# Redesigning a nanobody against a ubiquinol-cytochrome c reductase iron-sulfur subunit

The target was the ubiquinol-cytochrome c reductase iron-sulfur subunit from Flavobacteriaceae.

Target sequence: MLRVSKGEFQQVKGEKQIERDFVVIQSHSMRYPIGIFKTQNSDYLASLMQCTHRGCELNIGGGIFNCPCHGSEFDPSGRVLEGLAEENLKSFEITADNENIYVHVS

Starting nanobody, numbered sequentially rather than by an antibody scheme: EVQLQESGGGLVQAGGSLRLSCAASGSTGGLAYSGWYRQAPGKQREVVAVIIDDNNRFYVDSVKGRFTISRDNAKNTVYLQMNSLKPEDTAVYYCNVRHSDRRGYREWGKGTLVTVSS

Computed backbone of the complex, before any changes:
Amino acid sequence: MLRVSKGEFQQVKGEKQIERDFVVIQSHSMRYPIGIFKTQNSDYLASLMQCTHRGCELNIGGGIFNCPCHGSEFDPSGRVLEGLAEENLKSFEITADNENIYVHVS
Amino acid sequence: EVQLQESGGGLVQAGGSLRLSCAASGSTGGLAYSGWYRQAPGKQREVVAVIIDDNNRFYVDSVKGRFTISRDNAKNTVYLQMNSLKPEDTAVYYCNVRHSDRRGYREWGKGTLVTVSS
Repeated sequence: MLRVSKGEFQQVKGEKQIERDFVVIQSHSMRYPIGIFKTQNSDYLASLMQCTHRGCELNIGGGIFNCPCHGSEFDPSGRVLEGLAEENLKSFEITADNENIYVHVS
Repeated sequence: EVQLQESGGGLVQAGGSLRLSCAASGSTGGLAYSGWYRQAPGKQREVVAVIIDDNNRFYVDSVKGRFTISRDNAKNTVYLQMNSLKPEDTAVYYCNVRHSDRRGYREWGKGTLVTVSS
């Protein structure tokens, strides 16, 4: 179980602090990062950043998971949008307390 | 084959409102999930709003409180209500839908142009 501070959604841009829509978490025990989006209801969506087509590591641009290998795309919830991937990203259950979220990776 | 028809774009002054529609046809199932995306000239496509489930939505921060995504399952239609429009909202708006029957297609519309003048 990975603990992620809710403060990770805060970003310093110049001298200002702004809230970002997502964070990317890398754990020593995992090959791929986890992308986490915060929804309107303050729920969290956690997806493994491993493309379901051929296993390339994803990046996030424009709020979309992008596969650099063959152009697959996935929405903030990990659902397939475009490209050769046919399956949604692996998702993780999240629990939270007042200060942290917990990604259940097992 | 699923076909998408987007409508509701146009020219509007800043502070104005538009309602975009995306009607899906050619499927026996309902919409599995739906989203609106936009692309301004010279920029990458970005998410605007996504229906996560019946009671939950994702909005990009720049449109929170101004835009509302909704869905009418009986009509297989997704809407984007856009209020308090700003010149920065100028873009081609695309819907993306997938039918619940999972016939394998992630469908994009051809886009509808929204131009917000100052």

Every structure and every effect on binding described here came from computation, not from experiment.

## 1. R57I and D101G

With R57I and D101G in place, the binder was predicted to fall far short of the starting design. R57, in CDR2, had formed a backbone-to-backbone hydrogen bond with target Q40, while D101, in CDR3, had no steady partner. The variant could not be placed reliably on the target. Isoleucine retains the same backbone groups, so the old contacts did not explain the loss.

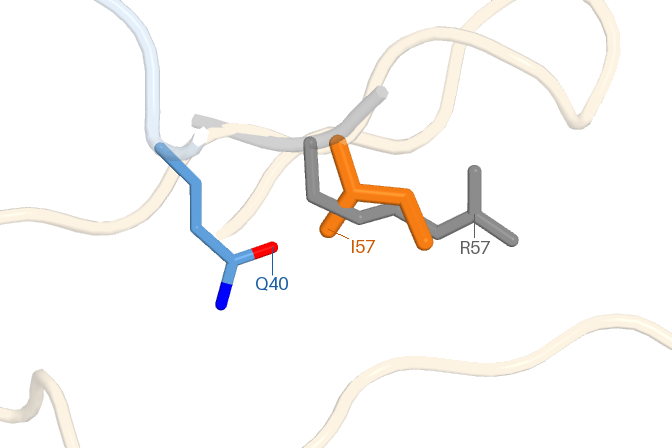
R57I beside target Q40, overlaid on the earlier pose, with the old side chain gray, the new one orange and the target blue. The close-ups each come from a single predicted structure, whose polar contacts are dashed; only those that persist from model to model count as bonds in the text.

## 2. I52T and Y105K

The I52T and Y105K variant was predicted to bind far less tightly than the starting design, and its pose was uncertain. I52, in CDR2, had rested against target L45 and hydrogen-bonded through its backbone to target R79. Smaller, more polar threonine may have suited the leucine poorly, although the CDR3 replacement, at a position without lasting contacts, could also have contributed.

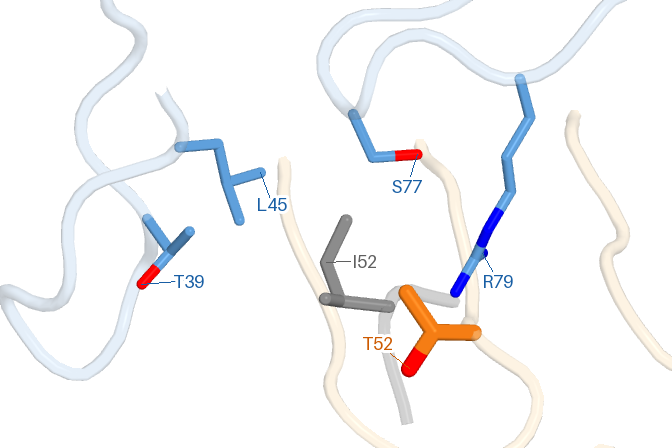
I52T overlaid on the earlier pose, near target L45 and R79.

## 3. V50F, F58G and Y59K

Together, V50F, F58G and Y59K in CDR2 seemed to diminish predicted affinity sharply. Binder F58 had lain against target D21, F37 and P76, and Y59 against target Q40, while V50 had only grazed target D75 and P76. No dependable pose emerged. Removing two neighboring aromatic rings probably cost packing surface, and the new ring at 50 may have caused crowding.

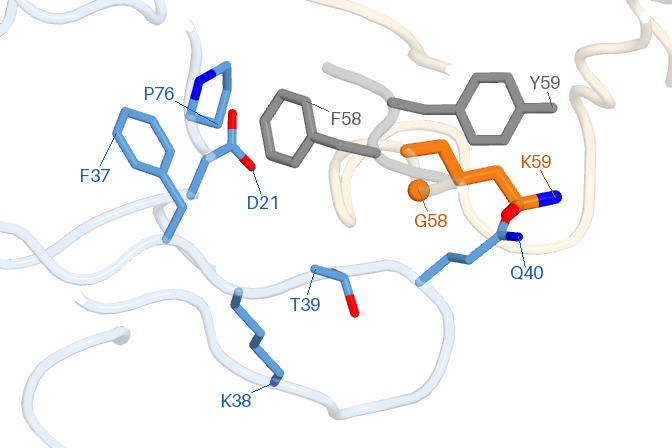
F58G and Y59K with target D21, F37, Q40 and P76.

## 4. F58I, R98W and R106D

The F58I, R98W and R106D replacements greatly reduced computed affinity and left the binding mode unresolved. Besides removing the ring at 58, they took two positive charges from CDR3. R98 had only brushed target V80 and N88, but R106 had packed against target V80 and L81 and hydrogen-bonded to the backbone of target G83 and A85. Short, negative aspartate was unlikely to reproduce those bonds.

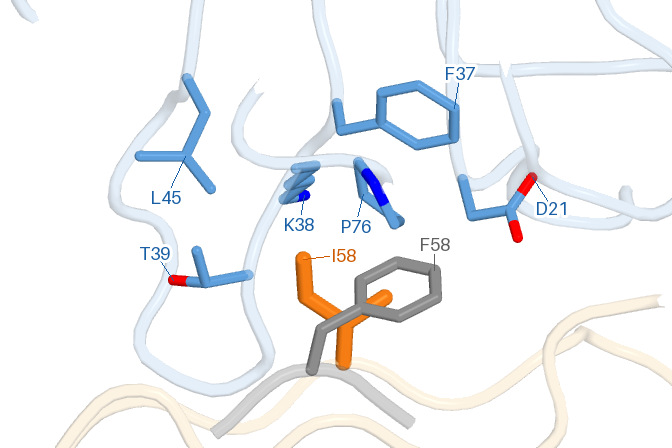
F58I with target D21, F37 and P76.

## 5. Y33S and R57I

Predicted affinity for the Y33S and R57I variant went down steeply from the starting design, with no reliable placement. Y33, in CDR1, had leaned on target R79. An aromatic ring offers arginine a broad surface that serine lacks, but this possible cost could not be separated from that of R57I.

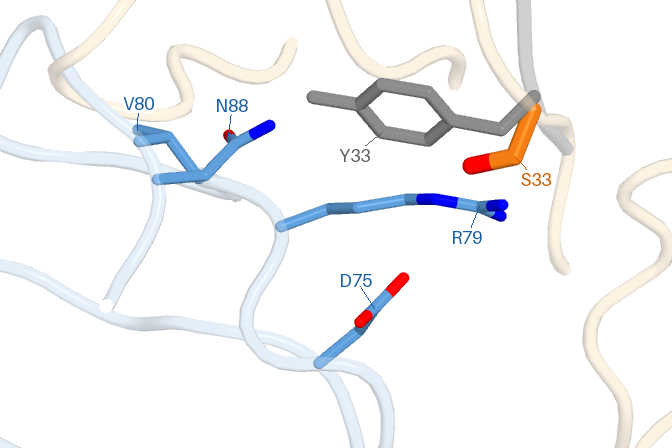
Y33S overlaid on the earlier pose, near target D75, R79 and V80.

## 6. Y33S and I52T

The expected effect of Y33S with I52T on affinity was strongly detrimental, so the starting design remained the best so far. Both replacements shrank packing side chains, one facing target R79 and the other target L45. Lost surface was a plausible cause, though the new pose was too uncertain to confirm it.

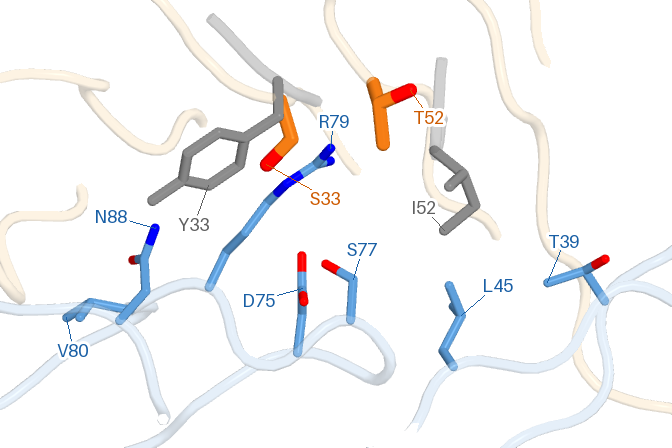
I52T and Y33S overlaid on the earlier pose, near target L45 and R79.

## 7. Y33H and I51V

With Y33H and I51V in place, the binder was predicted to outperform the starting design. H33 kept the packing against target R79 and added a hydrogen bond to it. V51, in CDR2, preserved its backbone hydrogen bond to the same arginine. Histidine combines a flat ring with a nitrogen that can accept a hydrogen bond, which may explain the gain, although neither replacement was tested alone. Both were carried forward.

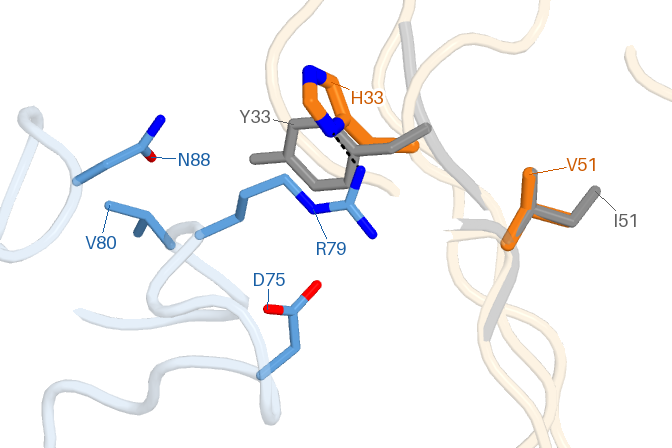
Y33H and I51V with target D75, R79, V80 and N88.

## 8. H33A, N56D and R57I

The H33A, N56D and R57I variant was predicted to bind about as tightly as the best design so far, and was not adopted. A33 lost hold of target R79. In CDR2, D56 kept hydrogen bonds to target T39 and the N41 backbone, but lost those to the target N41 and D43 side chains and brought a like charge near D43. I57 retained the backbone bond to target Q40. The contacts did not explain why these losses were tolerated.

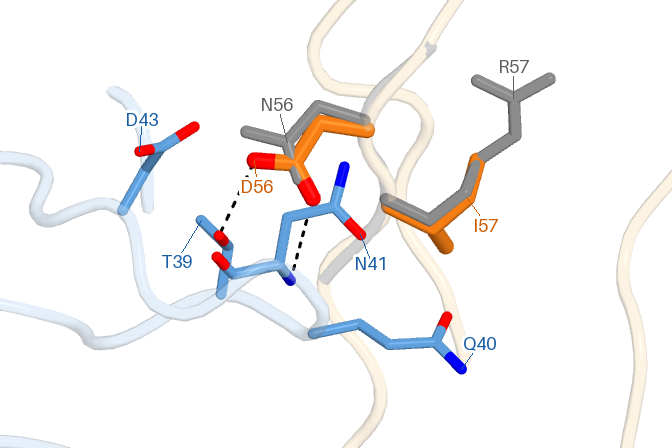
N56D and R57I with target T39, Q40, N41 and D43.

## 9. Y59G, N96M and R106H

Y59G, N96M and R106H appeared to diminish modelled affinity severely, and no trustworthy complex resulted. Glycine removed the ring that had met target Q40, and histidine shortened the side chain lying along target V80 and L81. Either could have loosened packing. N96, in CDR3, had made only glancing contact with target L81.

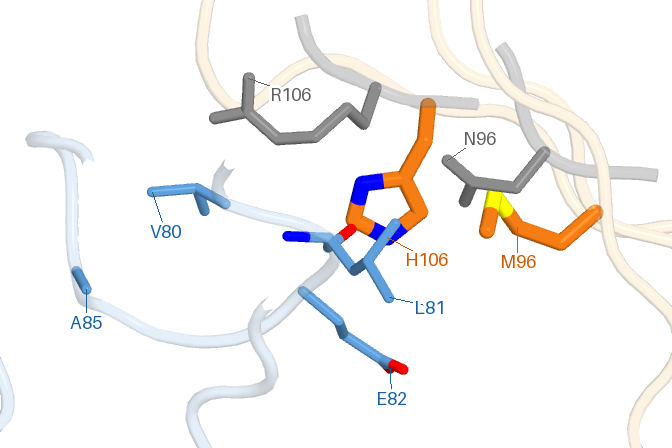
R106H and N96M with target V80, L81, E82 and A85.

## 10. F58Q and R106K

The F58Q and R106K replacements reduced predicted affinity by a wide margin, leaving the pose in doubt. Polar glutamine was probably a poor substitute for phenylalanine against nonpolar target F37 and P76. Lysine preserved the charge at 106, where arginine had touched target V80 and L81, but that conservative change could not be judged separately.

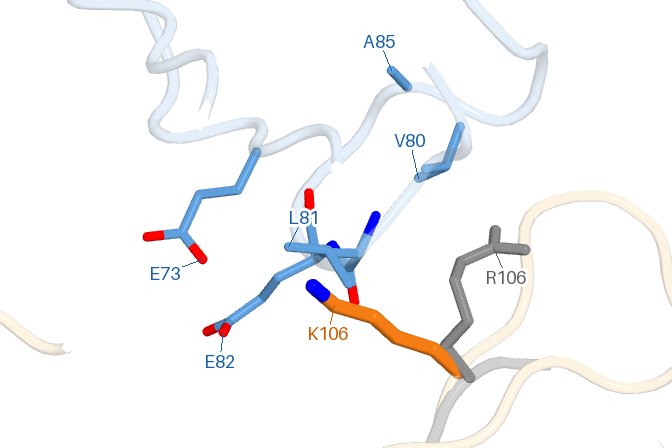
R106K overlaid on the earlier pose, near target V80, L81 and E82.

## 11. I52W and N55D

Predicted affinity for the I52W and N55D variant dropped far below that of the best design so far, without a settled pose. Tryptophan may have been too bulky for the space beside target L45. N55, in CDR2, had bonded to target N41 through its backbone, a contact that did not itself explain any cost of aspartate.

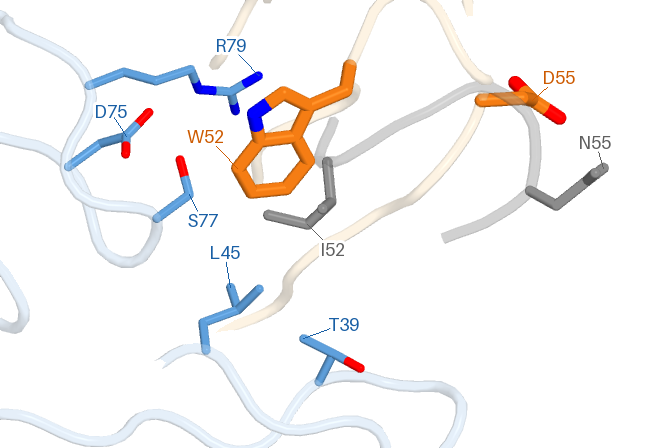
I52W and N55D overlaid on the earlier pose, near target T39, L45 and R79.

## 12. I52R, N55V and Y59W

The computed effect of I52R, N55V and Y59W on affinity was highly unfavorable. This design put a charge where isoleucine had met target L45, enlarged the ring facing target Q40, and introduced a branched residue where the backbone had bonded to target N41. Any of these might have disturbed CDR2, but there was no credible pose to inspect.

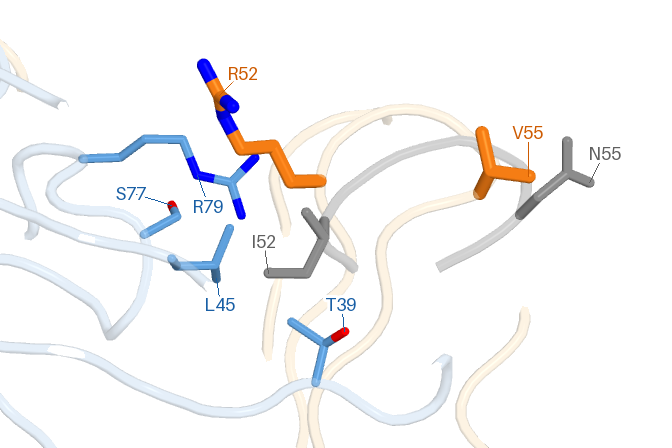
I52R and N55V overlaid on the earlier pose, near target T39, L45 and R79.

## 13. I52L, N55Q and F58V

With I52L, N55Q and F58V in place, the binder was predicted to do far worse than the best design so far and could not be positioned with confidence. The residues that had faced target L45, F37 and P76 stayed hydrophobic, and 55 remained an amide. This suggested that shape mattered in CDR2 as well as chemical class.

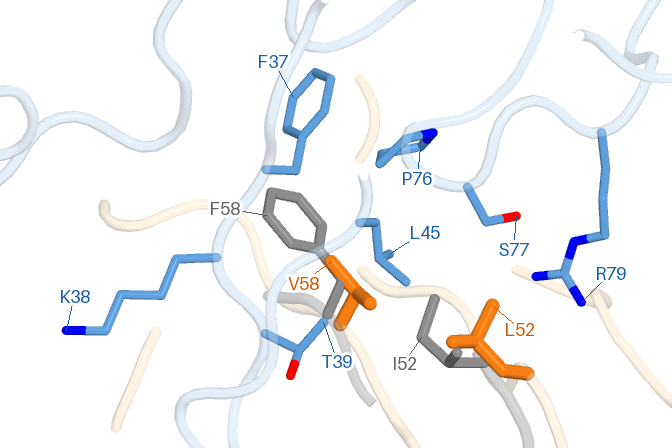
F58V and I52L overlaid on the earlier pose, near target F37, L45 and P76.

## 14. N56D, S100G and G104P

The N56D, S100G and G104P variant was predicted to bind more tightly than the best design so far, and all three replacements were carried forward. In CDR3, P104 gained packing against target V80, where glycine had made no steady contact, while position 100 remained unengaged. D56 again bonded to target T39 and the N41 backbone, close to the negative target D43. Binder V51 lost its bond to target R79, and binder R106 left target V80 and L81.

Proline may have helped by stiffening the loop and offering a nonpolar ring to the valine, but its share of the gain was not isolated.

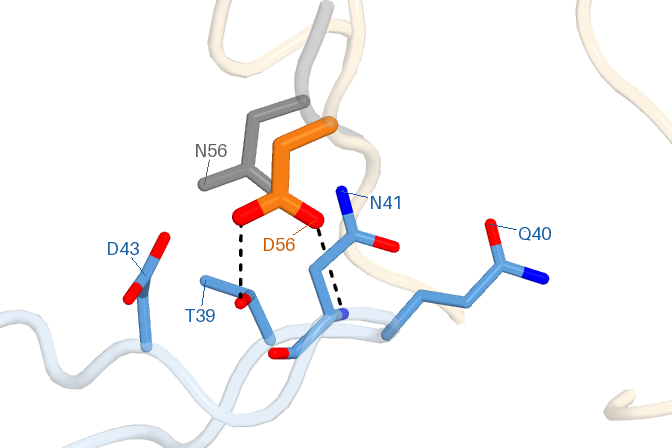
N56D with target T39, Q40, N41 and D43.

## 15. V50L, I52F and P104W

V50L, I52F and P104W seemed to weaken predicted affinity greatly relative to design 14. L50 reached target P76 and F52 still met target L45, but W104 lost the contact with target V80. Elsewhere, binder V47 came away from target P76, and binder N55 and W108 lost their hydrogen bonds to target N41 and E82, respectively. The larger side chains may have shifted the whole interface.

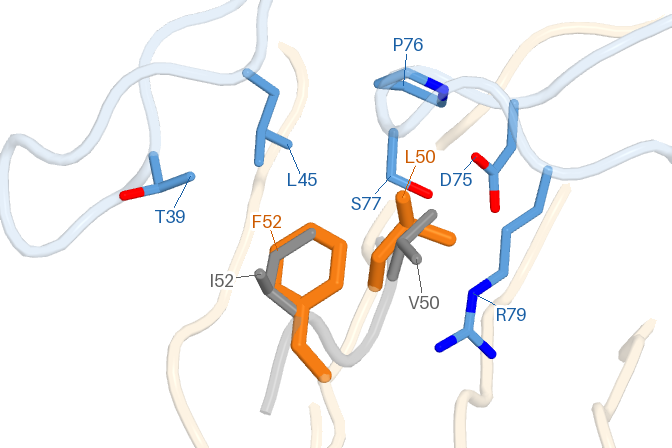
I52F and V50L with target L45, D75 and P76.

## 16. R57I and F58V

The R57I and F58V replacements sharply reduced computed affinity. I57 kept the backbone bond to target Q40, while V58 touched target T39 and P76 but no longer reached target D21 or F37. New contacts from binder V47 to target I64 and from binder D56 to the target Q40 backbone apparently could not compensate.

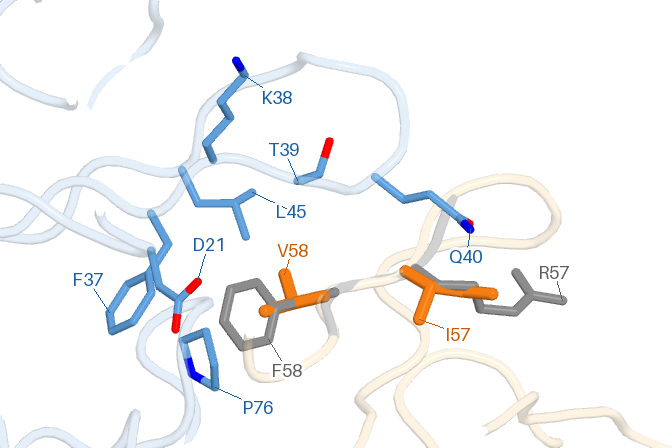
F58V and R57I with target D21, F37, T39, Q40 and P76.

## 17. F58V and Y105K

Predicted affinity for the F58V and Y105K variant went down relative to the best design so far. V58 again traded target D21 and F37 for T39, and position 105 still had no steady partner. A new salt bridge between framework K64 and target D21 perhaps made the decline milder than in design 16. Both designs pointed to the missing ring at 58 as a likely cost.

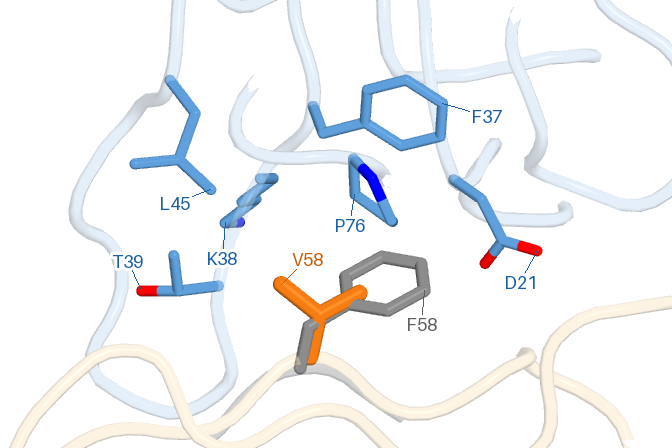
F58V with target D21, F37, T39 and P76.

## 18. I52F and P104V

The expected effect of I52F with P104V on affinity was severely detrimental, and no convincing pose was found. Phenylalanine may have fitted poorly beside target L45, while valine lacked the backbone constraint of the proline that had met target V80.

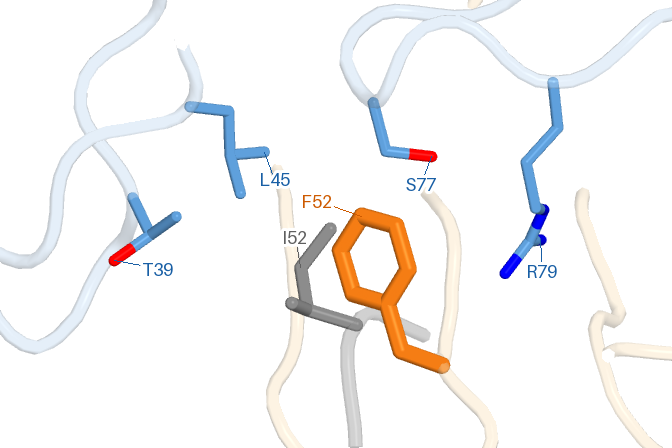
I52F overlaid on the earlier pose, near target T39, L45, S77 and R79.

## The final design and what the target wants

Design 14 was the best overall, with predicted binding far better than at the start. It carried Y33H, I51V, N56D, S100G and G104P.

Final sequence: EVQLQESGGGLVQAGGSLRLSCAASGSTGGLAHSGWYRQAPGKQREVVAVVIDDNDRFYVDSVKGRFTISRDNAKNTVYLQMNSLKPEDTAVYYCNVRHGDRRPYREWGKGTLVTVSS

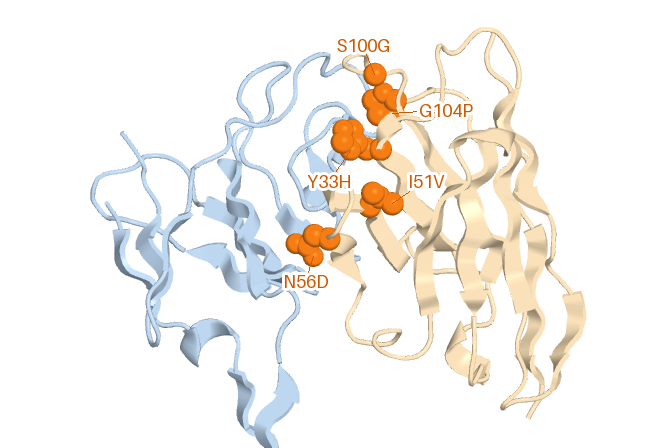
The final complex, with the target pale blue, the binder pale orange and side chains that differ from the start as orange spheres.

The predictions favored a closely fitted CDR2: isoleucine at 52 against target L45, phenylalanine at 58 against target F37 and P76, and tyrosine at 59 against target Q40. Position 56 accommodated asparagine or aspartate for hydrogen bonding to target T39 and N41, while 55 and 57 bonded through their backbones. The favored combinations also included histidine at 33 for target R79 and proline at 104 for target V80.

Unchanged residues supplied much of the remaining interface. In the framework, Y37 met target I64 and L81, Q44, E46 and V47 lined the target G61–G63 loop, and R45 and W108 engaged target E82. In CDR3, R103 bonded to the backbone of target G83 and A85.

The predictions disfavored every design that replaced binder I52, N55, F58, Y59 or R106, enlarged V50, or removed P104. Because replacements always came in groups, these preferences remained inferences, best supported for keeping isoleucine at 52 and the aromatic ring at 58.